Designing a minibinder for Legionella pneumophila 3-dehydroquinate synthase

Target, 3-dehydroquinate synthase: MAKFELYAEVDVSISGHQYPVIICRNGLIDPELINRFITSKQVLIVTNRTVAPLYLGHLQSVLPSKQCDVVILEDGEEHKNQRSLSTIYDSLIQNKHHRDTSIIALGGGVIGDMAGFAASTYQRGVRFIQLPTTLLAQVDASVGGKTAINHPAGKNMIGSFYQPQAVIIDLNTLKTLPEREFRAGIAEMIKYALLVGGSFFERIQAVLQQGLTVHSPELPLLIAECCQVKAKIVEQDERESGVRALLNLGHTFAHALETYTDYKKWLHGEAVAIGLYCAAVLSEKKGLLDKPIVDQVEKMLIHAGLPHKIPNSIDLIQLRELMSLDKKIKNNCLRFVMIKKPGACYIDDSVTEDCLHNTLINVVEGEQK

Starting binder: VFVRMRIIRFYFNDGNDRDDIARLILSLISLFRDDDDDDDDIAFVFAIITRDGKGNIVVTVVEIILSIRRRRRRR

Here is the predicted structure of the unmutated complex.
């Protein structure tokens, strides 16, 4: 029998709510841990077709609830929609879930966003527990309280801010995560390294150079530290500091690349990886970031097994136009998160067209010499 | 004066190298550094090393933030 191993607890305090993020192994099969947070008589588990055969039975076997219902959704962002959400509501209503029920999200960010939105709206709010099974969700999506579904005309435009009662990160769920999905989660870790800088940046750089895998002894603590970085930033956002916008480092580029390829070429974290390199090169072209640091960012991305260059099949003029359509703010200025050094990032709305164009040319795959 | 705390706990067993734990503690203390120094908040960061009832070495990293009541922090 596998033993429960506890690595870290991160206390998150947002909007007057406080909840733990537990980083562990075998927590999904540990009745003591599960019963700490899930004490309700009724439970609804929301998961998808990929995760259900891997972990659903394990979780059901340790739940204390007299009534455990399950919704299994189709995989993928195209199913992050009103139809899937309605399936969750239908199960709650048809199975007579009372306001004391608990909704458990077992999966990645798509599942977490939909289950969280359902939890925030059913009975005007029910208990919500997140069990993220992807690296991206563990380090980013499960902290911050954003929930959403997509509309055909826009992603993540319909949702709520709703905090869970707990986030339980069982690192053994990463063992069945496809390696490409694992690498995509590393992109967000590199983002945090650049935002925080200092010894954190140096430690992530060193771990990536050695090869970060699901078995790396450093992984549990790195995930915990990423959760702490995110939690601190989200807490500060409630104080109108503006720092939450820094989480968009690389994302102006990443979103344009995803849109250009109709979300069919890259996982989100892969697009973010290219965007991080673009942001580093842009910062160098603006005279902020030293070339050796740009080279370090490139090496970190290569060691993580992530893309960092724009394919030469992409029309840079069209890509640039897509950045303008990605309206972040009502004043239609393009805004970029810039890097002065690791740990010193800021938002810049004065990037010139020439600087941006030269950046994109420099990042394009192939011979530009 | 308002007091806020940010807390993270790390759990180690006797198999961990003590020098590696010490290096990690120093790295974690830097992670808590307050990046909005233009505010009048005062922050203290420290680590507490204890053992729990199961014999784990528990490193608790605490950031204590003291905010002056009449000051409103902006940007």
């Amino acid at each position: 029998m596998a033993k429960f191993e506890l690595y870290a607890e991160v206390d998150v305090s947002i909007s007057g709510h406080q909840y733990p993020v537990i980083i562990c192994r075998n927590g999904l099969i540990d009745p003591e841990l599960i019963n700490r947070f899930i004490t309700s008589k009724q439970v609804l588990i929301v998961t998808n077709r990929t995760v259900a055969p891997l972990y659903l039975g394990h979780l059901q076997s340790v739940l204390p609830s007299k009534q455990c219902d399950v919704v299994i959704l189709e995989d993928g962002e195209e199913h992050k929609n009103q139809r899937s959400l309605s399936t969750i509501y239908d199960s709650l209503i048809q199975n007579k879930h009372h306001r004391d029920t608990s909704i458990i999200a077992l999966g990645g960010g798509v599942i977490g966003d939909m289950a969280g939105f359902a939890a925030s709206t059913y009975q005007r709010g029910v208990r919500f527990i997140q069990l993220p099974t992807t690296l991206l969700a563990q380090v980013d999506a499960s902290v911050g309280g954003k929930t959403a579904i997509n509309h055909p005309a826009g992603k993540n435009m319909i949702g709520s801010f709703y905090q869970p009662q707990a986030v339980i990160i069982d690192l053994n769920t990463l063992k069945t995560l496809p390696e490409r999905e694992f690498r995509a989660g590393i992109a967000e870790m590199i983002k945090y390294a650049l935002l925080v800088g200092g010894s954190f940046f140096e430690r992530i750089q060193a771990v990536l150079q050695q090869g970060l895998t699901v078995h790396s002894p450093e992984l549990p603590l790195l995930i915990a530290e990423c959760c702490q970085v995110k939690a601190k930033i989200v807490e500060q956002d409630e104080r109108e500091s503006g720092v939450r916008a820094l989480l968009n480092l690389g994302h102006t580029f990443a979103h344009a690349l995803e849109t250009y390829t109709d979300y069919k070429k890259w996982l989100h974290g892969e697009a973010v990886a290219i965007g991080l390199y673009c942001a580093a090169v842009l910062s160098e072209k603006k005279g902020l970031l030293d070339k050796p640091i740009v080279d370090q960012v490139e090496k970190m991305l290569i060691h993580a097994g992530l893309p960092h260059k724009i394919p030469n099949s992409i029309d840079l003029i069209q890509l640039r136009e897509l950045m303008s359509l990605d309206k972040k703010i009502k004043n239609n200025c393009l805004r970029f998160v810039m890097i002065k050094k690791p740990g010193a990032c800021y938002i810049d709305d004065s990037v010139t067209e020439d600087c941006l164009h030269n950046t994109l040319i420099n990042v394009v795959e192939g011979e530009q010499k | 004066v308002f007091v806020r705390m940010r807390i993270i706990r790390f759990y180690f067993n006797d198999g961990n190298d003590r020098d590696d734990i010490a290096r990690l503690i120093l790295s974690l203390i830097s992670l808590f550094r307050d990046d909005d120094d233009d505010d009048d908040d005062i922050a203290f960061v420290f680590a507490i090393i204890t053992r729990d009832g199961k014999g784990n070495i528990v490193v608790t990293v605490v950031e204590i933030i003291l905010s002056i009541r009449r000051r409103r922090r902006r940007r």

All structures and outcomes here are computed predictions, and none has been tested by experiment.

Trial 1. What does the swap L24V do in the starting binder's helix?

Prediction: It gives a better predicted binder and becomes the template, the design that further swaps build on. Valine still touches target L221, and binder L28 and F10 gain contacts with target L221 and P220, respectively. The shorter side chain may let its neighbours settle against this nonpolar patch.

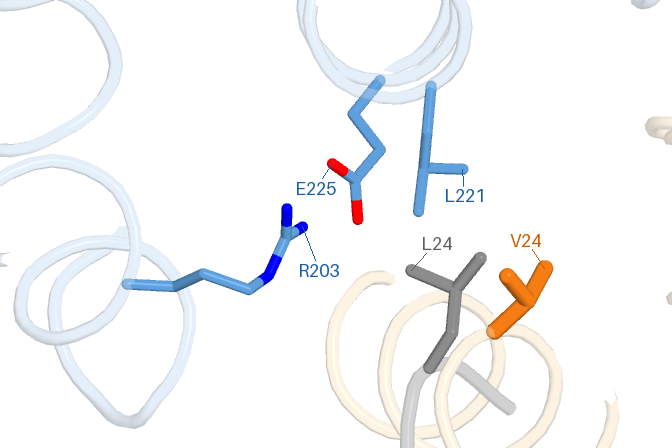
L24V near target R203, L221 and E225, with the old side chain gray, the new one orange and target residues blue. These views use one predicted model apiece and draw its polar contacts as dashes; the text goes by what most predictions agree on, which may be fewer bonds.

Trial 2. How does the template fare with R6K, I7L and R9V in its first strand, plus R71Q in a loop?

Prediction: The result is a far poorer predicted binder, and the template stays. V9 keeps its backbone hydrogen bond to target E9 but cannot make arginine's salt bridge with target D11, a plausible cost. K6 still pairs with target E235 but leaves K232. L7 preserves isoleucine's contacts, and position 71 lies off the interface.

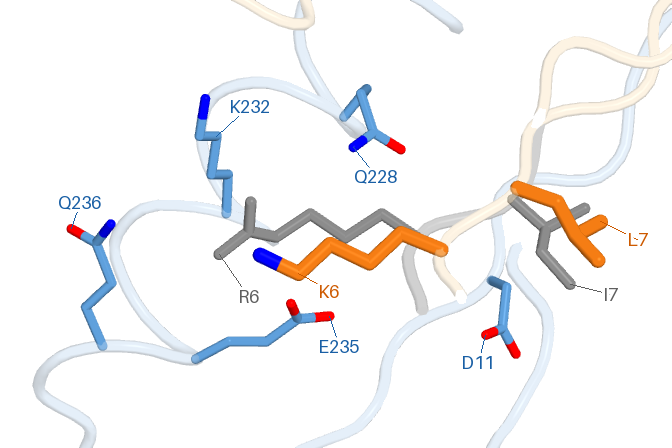
I7L and R6K with target D11, Q228, K232, E235 and Q236.

Trial 3. What about I7T and Y11F in the strand, with S27T and S30D in the helix?

Prediction: This is a poorer predicted binder and is dropped. Binder T7 and F11 keep the old contacts, T27 trades a hydrogen bond to target R203 for packing against F200 and E225, and D30 hydrogen bonds to target S199. The newly gained contacts of binder F10 and L28 disappear, which may matter, but no single swap can be blamed.

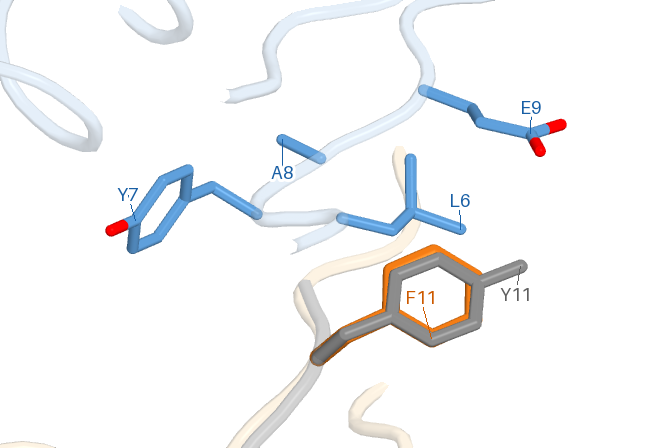
Y11F beside target L6, Y7, A8 and E9.

Trial 4. What follows from reversing a charge with R6E?

Prediction: Predicted binding is about the same, so the template keeps R6. Arginine pairs with target E235 but sits near the positive K232. Glutamate lies near the like charge of E235 instead and hydrogen bonds to target Q228, while binder E63 picks up K232. With both charges on the target here, gains and losses probably cancel.

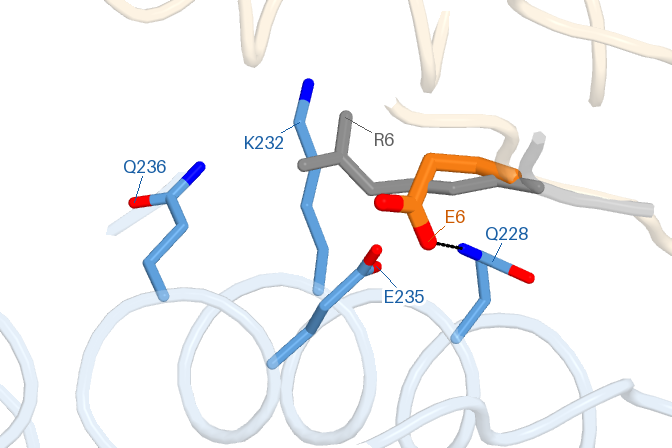
R6E among target Q228, K232, E235 and Q236.

Trial 5. How do R6M, Y11M and L28I work together?

Prediction: They make a far poorer predicted binder, and none is kept. M11 retains the backbone bond to target Y7, but its side chain touches only L6, where the ring covered L6, Y7 and A8. I28 loses target E225, and M6 rests against target K232 and E235 without a salt bridge. Since position 6 tolerated a charge reversal, the lost packing is the likelier cause.

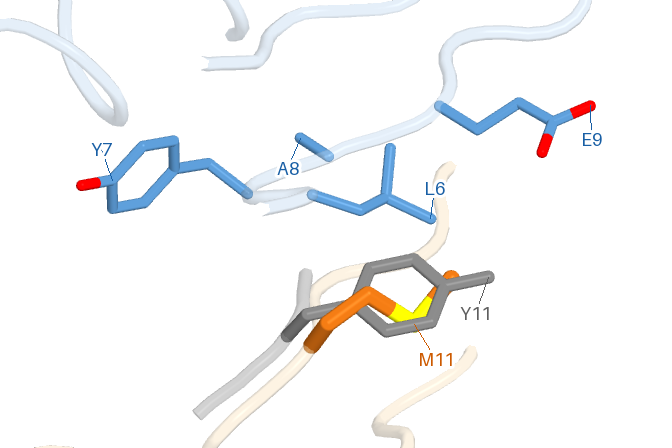
Y11M beside target L6, Y7, A8 and E9.

Trial 6. What happens when neighbouring strand residues change through R9H, F10L and Y11F?

Prediction: A far poorer predicted binder results, leaving the template as it was. Binder L10 only grazes target Y7, A8 and L221 and misses P220, all of which phenylalanine covered. H9 gives up the salt bridge to target D11. F11 matches tyrosine's contacts, so suspicion falls on the other two swaps.

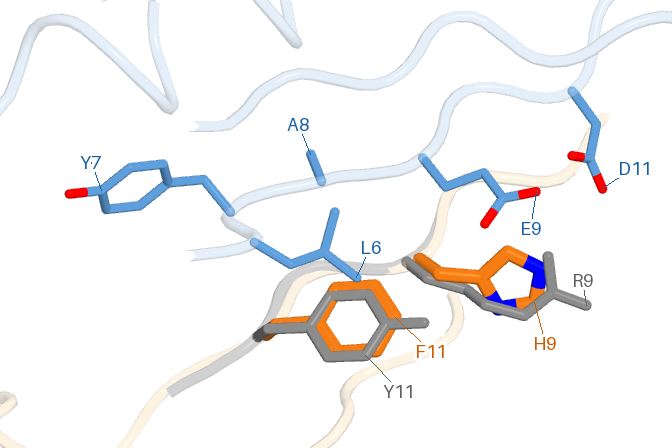
Y11F and R9H with target L6, Y7, A8, E9 and D11.

Trial 7. What if Y11F comes with D34A and D35L at the end of the helix?

Prediction: The design is a better predicted binder and becomes the template. F11 keeps the ring's contacts and adds target E9. L35 sacrifices a salt bridge with target K232 but reaches the nonpolar I233, and the backbone at binder positions 32, 34 and 35 now hydrogen bonds to K232. Shedding acidic side chains may let the helix end sit closer, though the swaps share the credit.

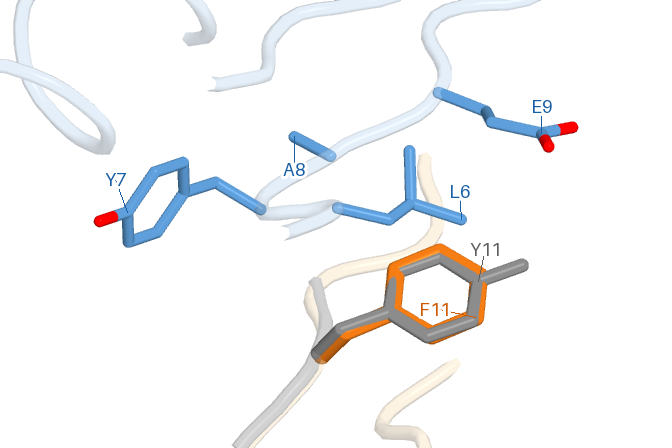
Y11F with target L6, Y7, A8 and E9.

Trial 8. What is the effect of F11V, F32V and, in the third strand, E63R?

Prediction: The combination is a far poorer predicted binder and is set aside. V11 no longer reaches target A8 or E9, again suggesting that this position needs a ring. R63 puts a positive charge near target K232, which probably repels it. V32 keeps phenylalanine's contacts with target Q228 and K232.

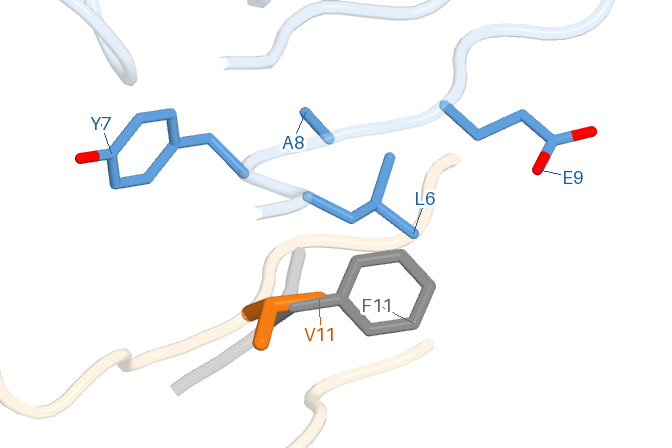
F11V beside target L6, Y7, A8 and E9.

Trial 9. Where do R6G, I7T, D37N and F46I lead?

Prediction: They lead to a poorer predicted binder, so the template holds. G6 loses target K232 and E235, and binder R4 also loses its salt bridge to E235. Glycine's flexibility may loosen the strand. In a loop, N37 gives up the hydrogen bond to target Q236. T7 retains its contacts with target D11, and position 46 makes no lasting target contact.

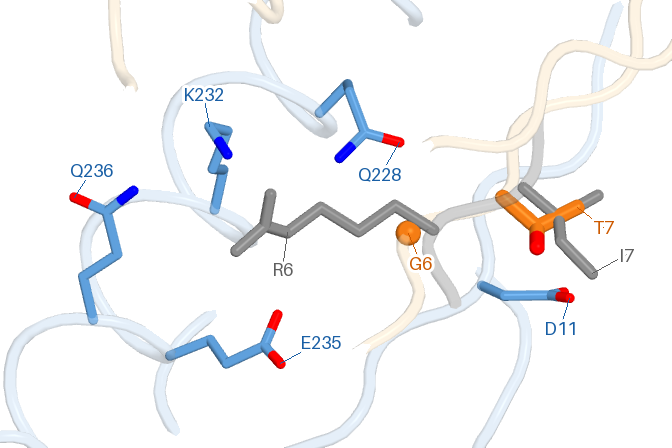
I7T and R6G with target D11, Q228, K232, E235 and Q236.

Trial 10. Does removing a loop charge with D36N matter?

Prediction: The design is neither a better nor a poorer predicted binder, and D36 remains. Aspartate only brushes target Q236, and asparagine brushes Q236 and K232. Such a peripheral side chain probably contributes little in either form.

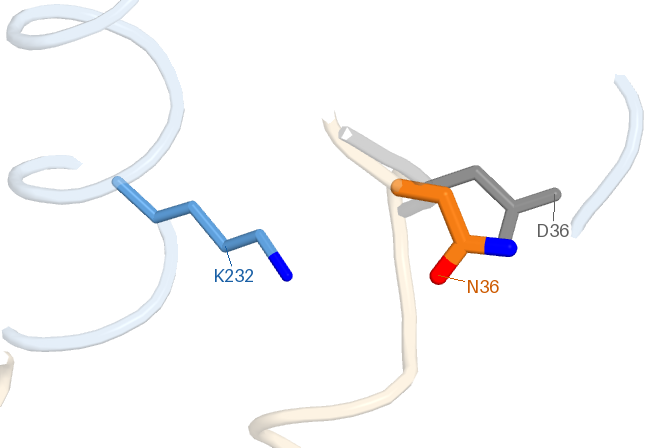
D36N near target K232.

Trial 11. How does the binder respond to R9K, L31Q, D36E and K54Q?

Prediction: It becomes a poorer predicted binder, and the swaps are discarded. Q31 hydrogen bonds to the backbone of target E225 but loses F200, placing a polar group in a largely nonpolar site. K9, though still positive, misses the salt bridge to target D11, and Q54 loses one to target E32. E36 stays peripheral. Any of these losses could contribute.

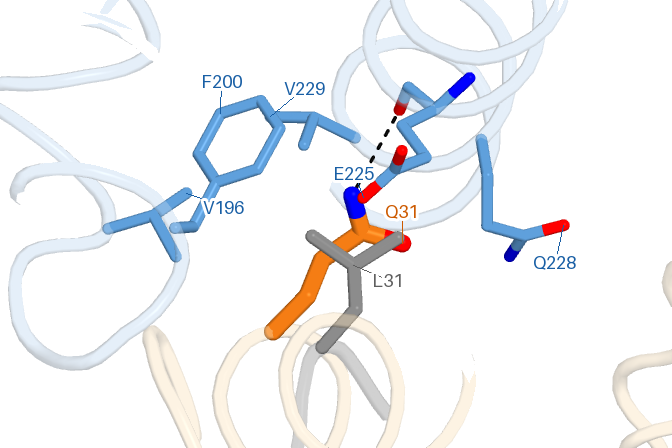
L31Q among target V196, F200, E225, Q228 and V229.

Trial 12. What comes of F10Y, F11R, L31M and F32Y?

Prediction: This set yields a far poorer predicted binder and is not carried forward. Binder Y10 loses target P220, R11 loses A8 and E9, and M31 loses F200 and E225. Y32 adds a hydrogen bond to target Q228, which apparently cannot make up for thinner packing along both strand and helix.

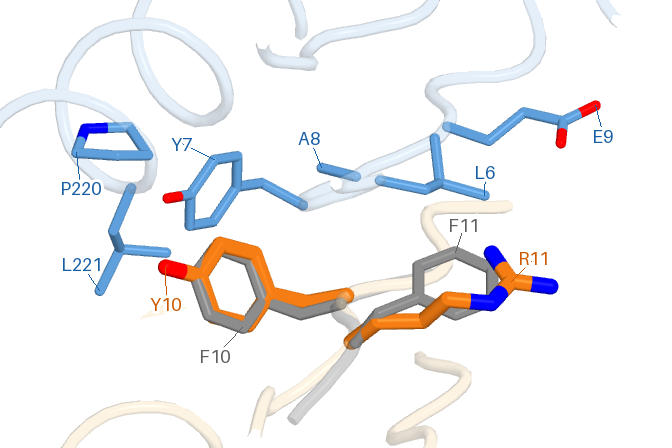
F10Y and F11R with target L6, Y7, A8, E9, P220 and L221.

Trial 13. How about I7V, I8P, F10H and L35I?

Prediction: The outcome is a far poorer predicted binder, and the template is unchanged. The binder cannot be placed reliably, so its new contacts are unknown. In the template, I8 lies against target V10 and A224, midway along the paired strand. Proline lacks a backbone NH and tends to disrupt strands, making it a suspect, as is the more polar histidine replacing binder F10.

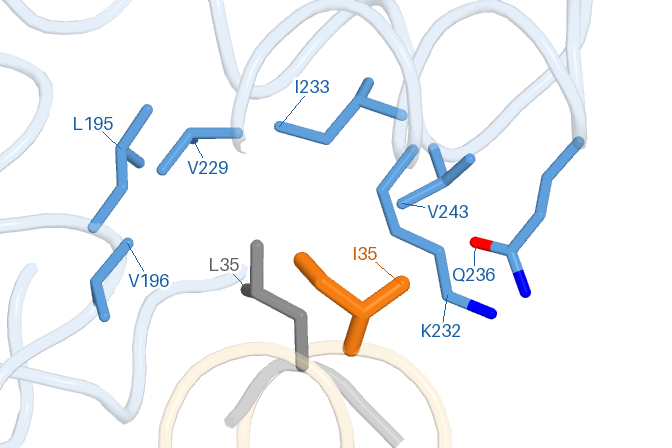
L35I with target L195, V196, V229, K232, I233, Q236 and V243.

Trial 14. What does an aromatic ring do in the swap R6F?

Prediction: Predicted binding hardly changes, and the template retains arginine. F6 lies against target K232 and E235, shedding both the salt bridge and the nearby like charge. As with glutamate, this suggests that position 6 needs no particular charge.

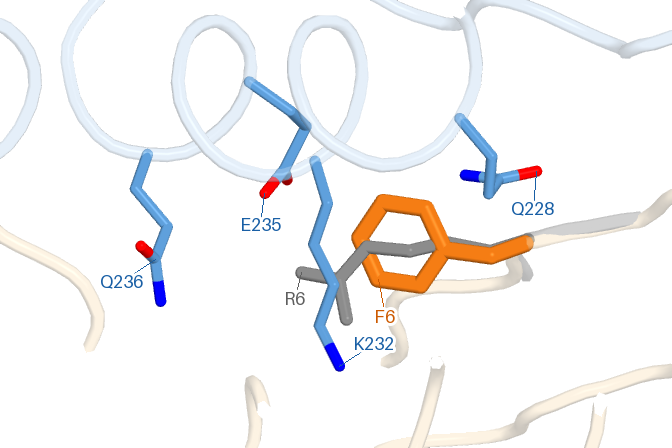
R6F among target Q228, K232, E235 and Q236.

Trial 15. What do S27T and L31F in the helix bring, along with D39P and R72H in loops?

Prediction: Together they give a better predicted binder, the new template. F31 meets the same target residues as leucine, F200, E225, Q228 and V229, and its larger ring may fill the site more fully. T27 rests against target R203 and L221, where serine made only glancing contacts. Binder F2 gains target R239, while V24 leaves L221. P39 and H72 lie off the interface, but no swap's share is isolated.

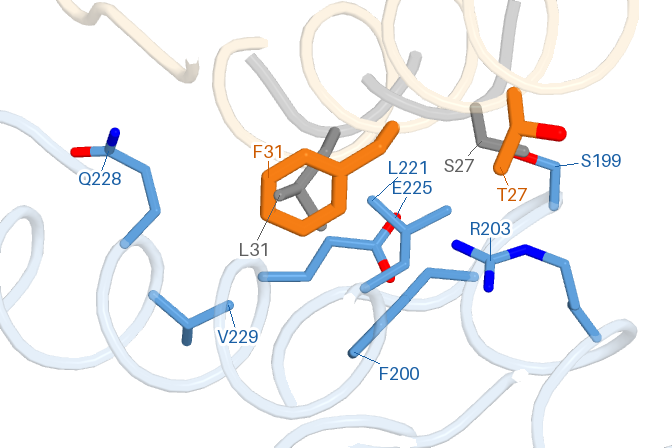
L31F and S27T with target S199, F200, R203, L221, E225, Q228 and V229.

Trial 16. How does this template take R4Y, F32Y and F46I?

Prediction: It turns into a far poorer predicted binder, and the swaps are not adopted. Y4 loses the salt bridge to target E235, Y32 leaves target Q228, and I46 remains away from the target. The binder shifts, with its F2 losing target R239 and its F10 losing Y7 and P220. R4 and F32 may have helped hold it in place.

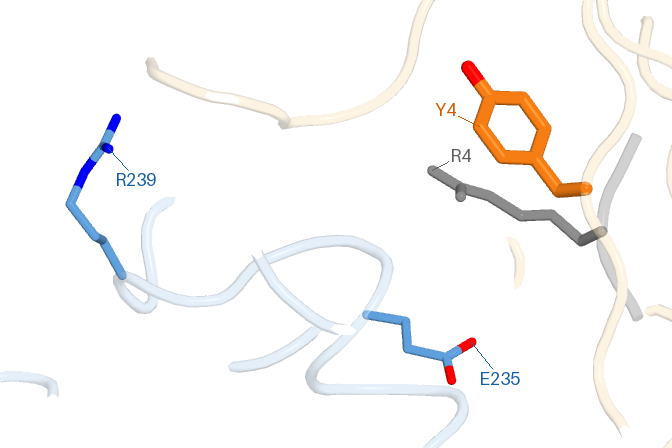
R4Y near target E235 and R239.

The best design is that of trial 15, a far better predicted binder than the start, with a confidently modelled interface. It carries Y11F, L24V, S27T, L31F, D34A, D35L, D39P and R72H.

Final binder: VFVRMRIIRFFFNDGNDRDDIARVILTLISFFRALDDDPDDIAFVFAIITRDGKGNIVVTVVEIILSIRRRHRRR

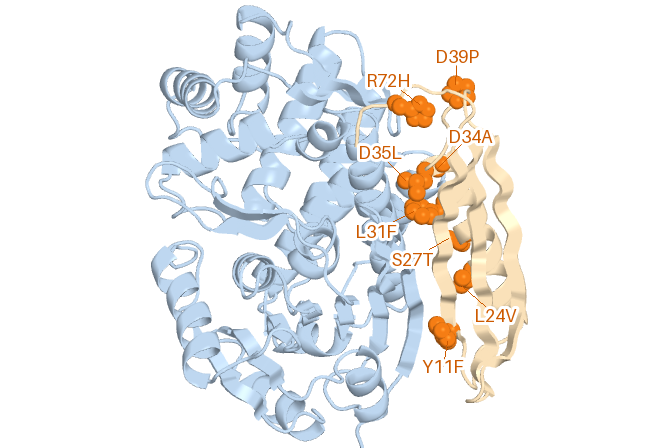
The final complex, with the target pale blue, the binder pale orange and side chains that differ from the start as orange spheres.

The predictions favor a binder strand whose positions 7, 9 and 11 pair through the backbone with target D11, E9 and Y7. Along it they favor nonpolar I8, phenylalanine at 10 against target P220 and L221, an aromatic ring at 11, and arginines at 4 and 9 for target E235 and D11. In the helix they favor compact V24 and T27, leucine at 28 against target L221, a large nonpolar residue at 31 against F200 and V229, F32 against Q228, and uncharged residues at 34 and 35 near K232. Binder positions 6 and 36 leave some freedom.

The predictions disfavor proline or glycine in the paired strand, losing the ring at 10 or 11, a polar residue at 31, tyrosine at 32 and a positive charge at 63. Most of these preferences are inferred from swaps made in groups, so they are less certain than the effects of L24V or the lone swaps at 6 and 36.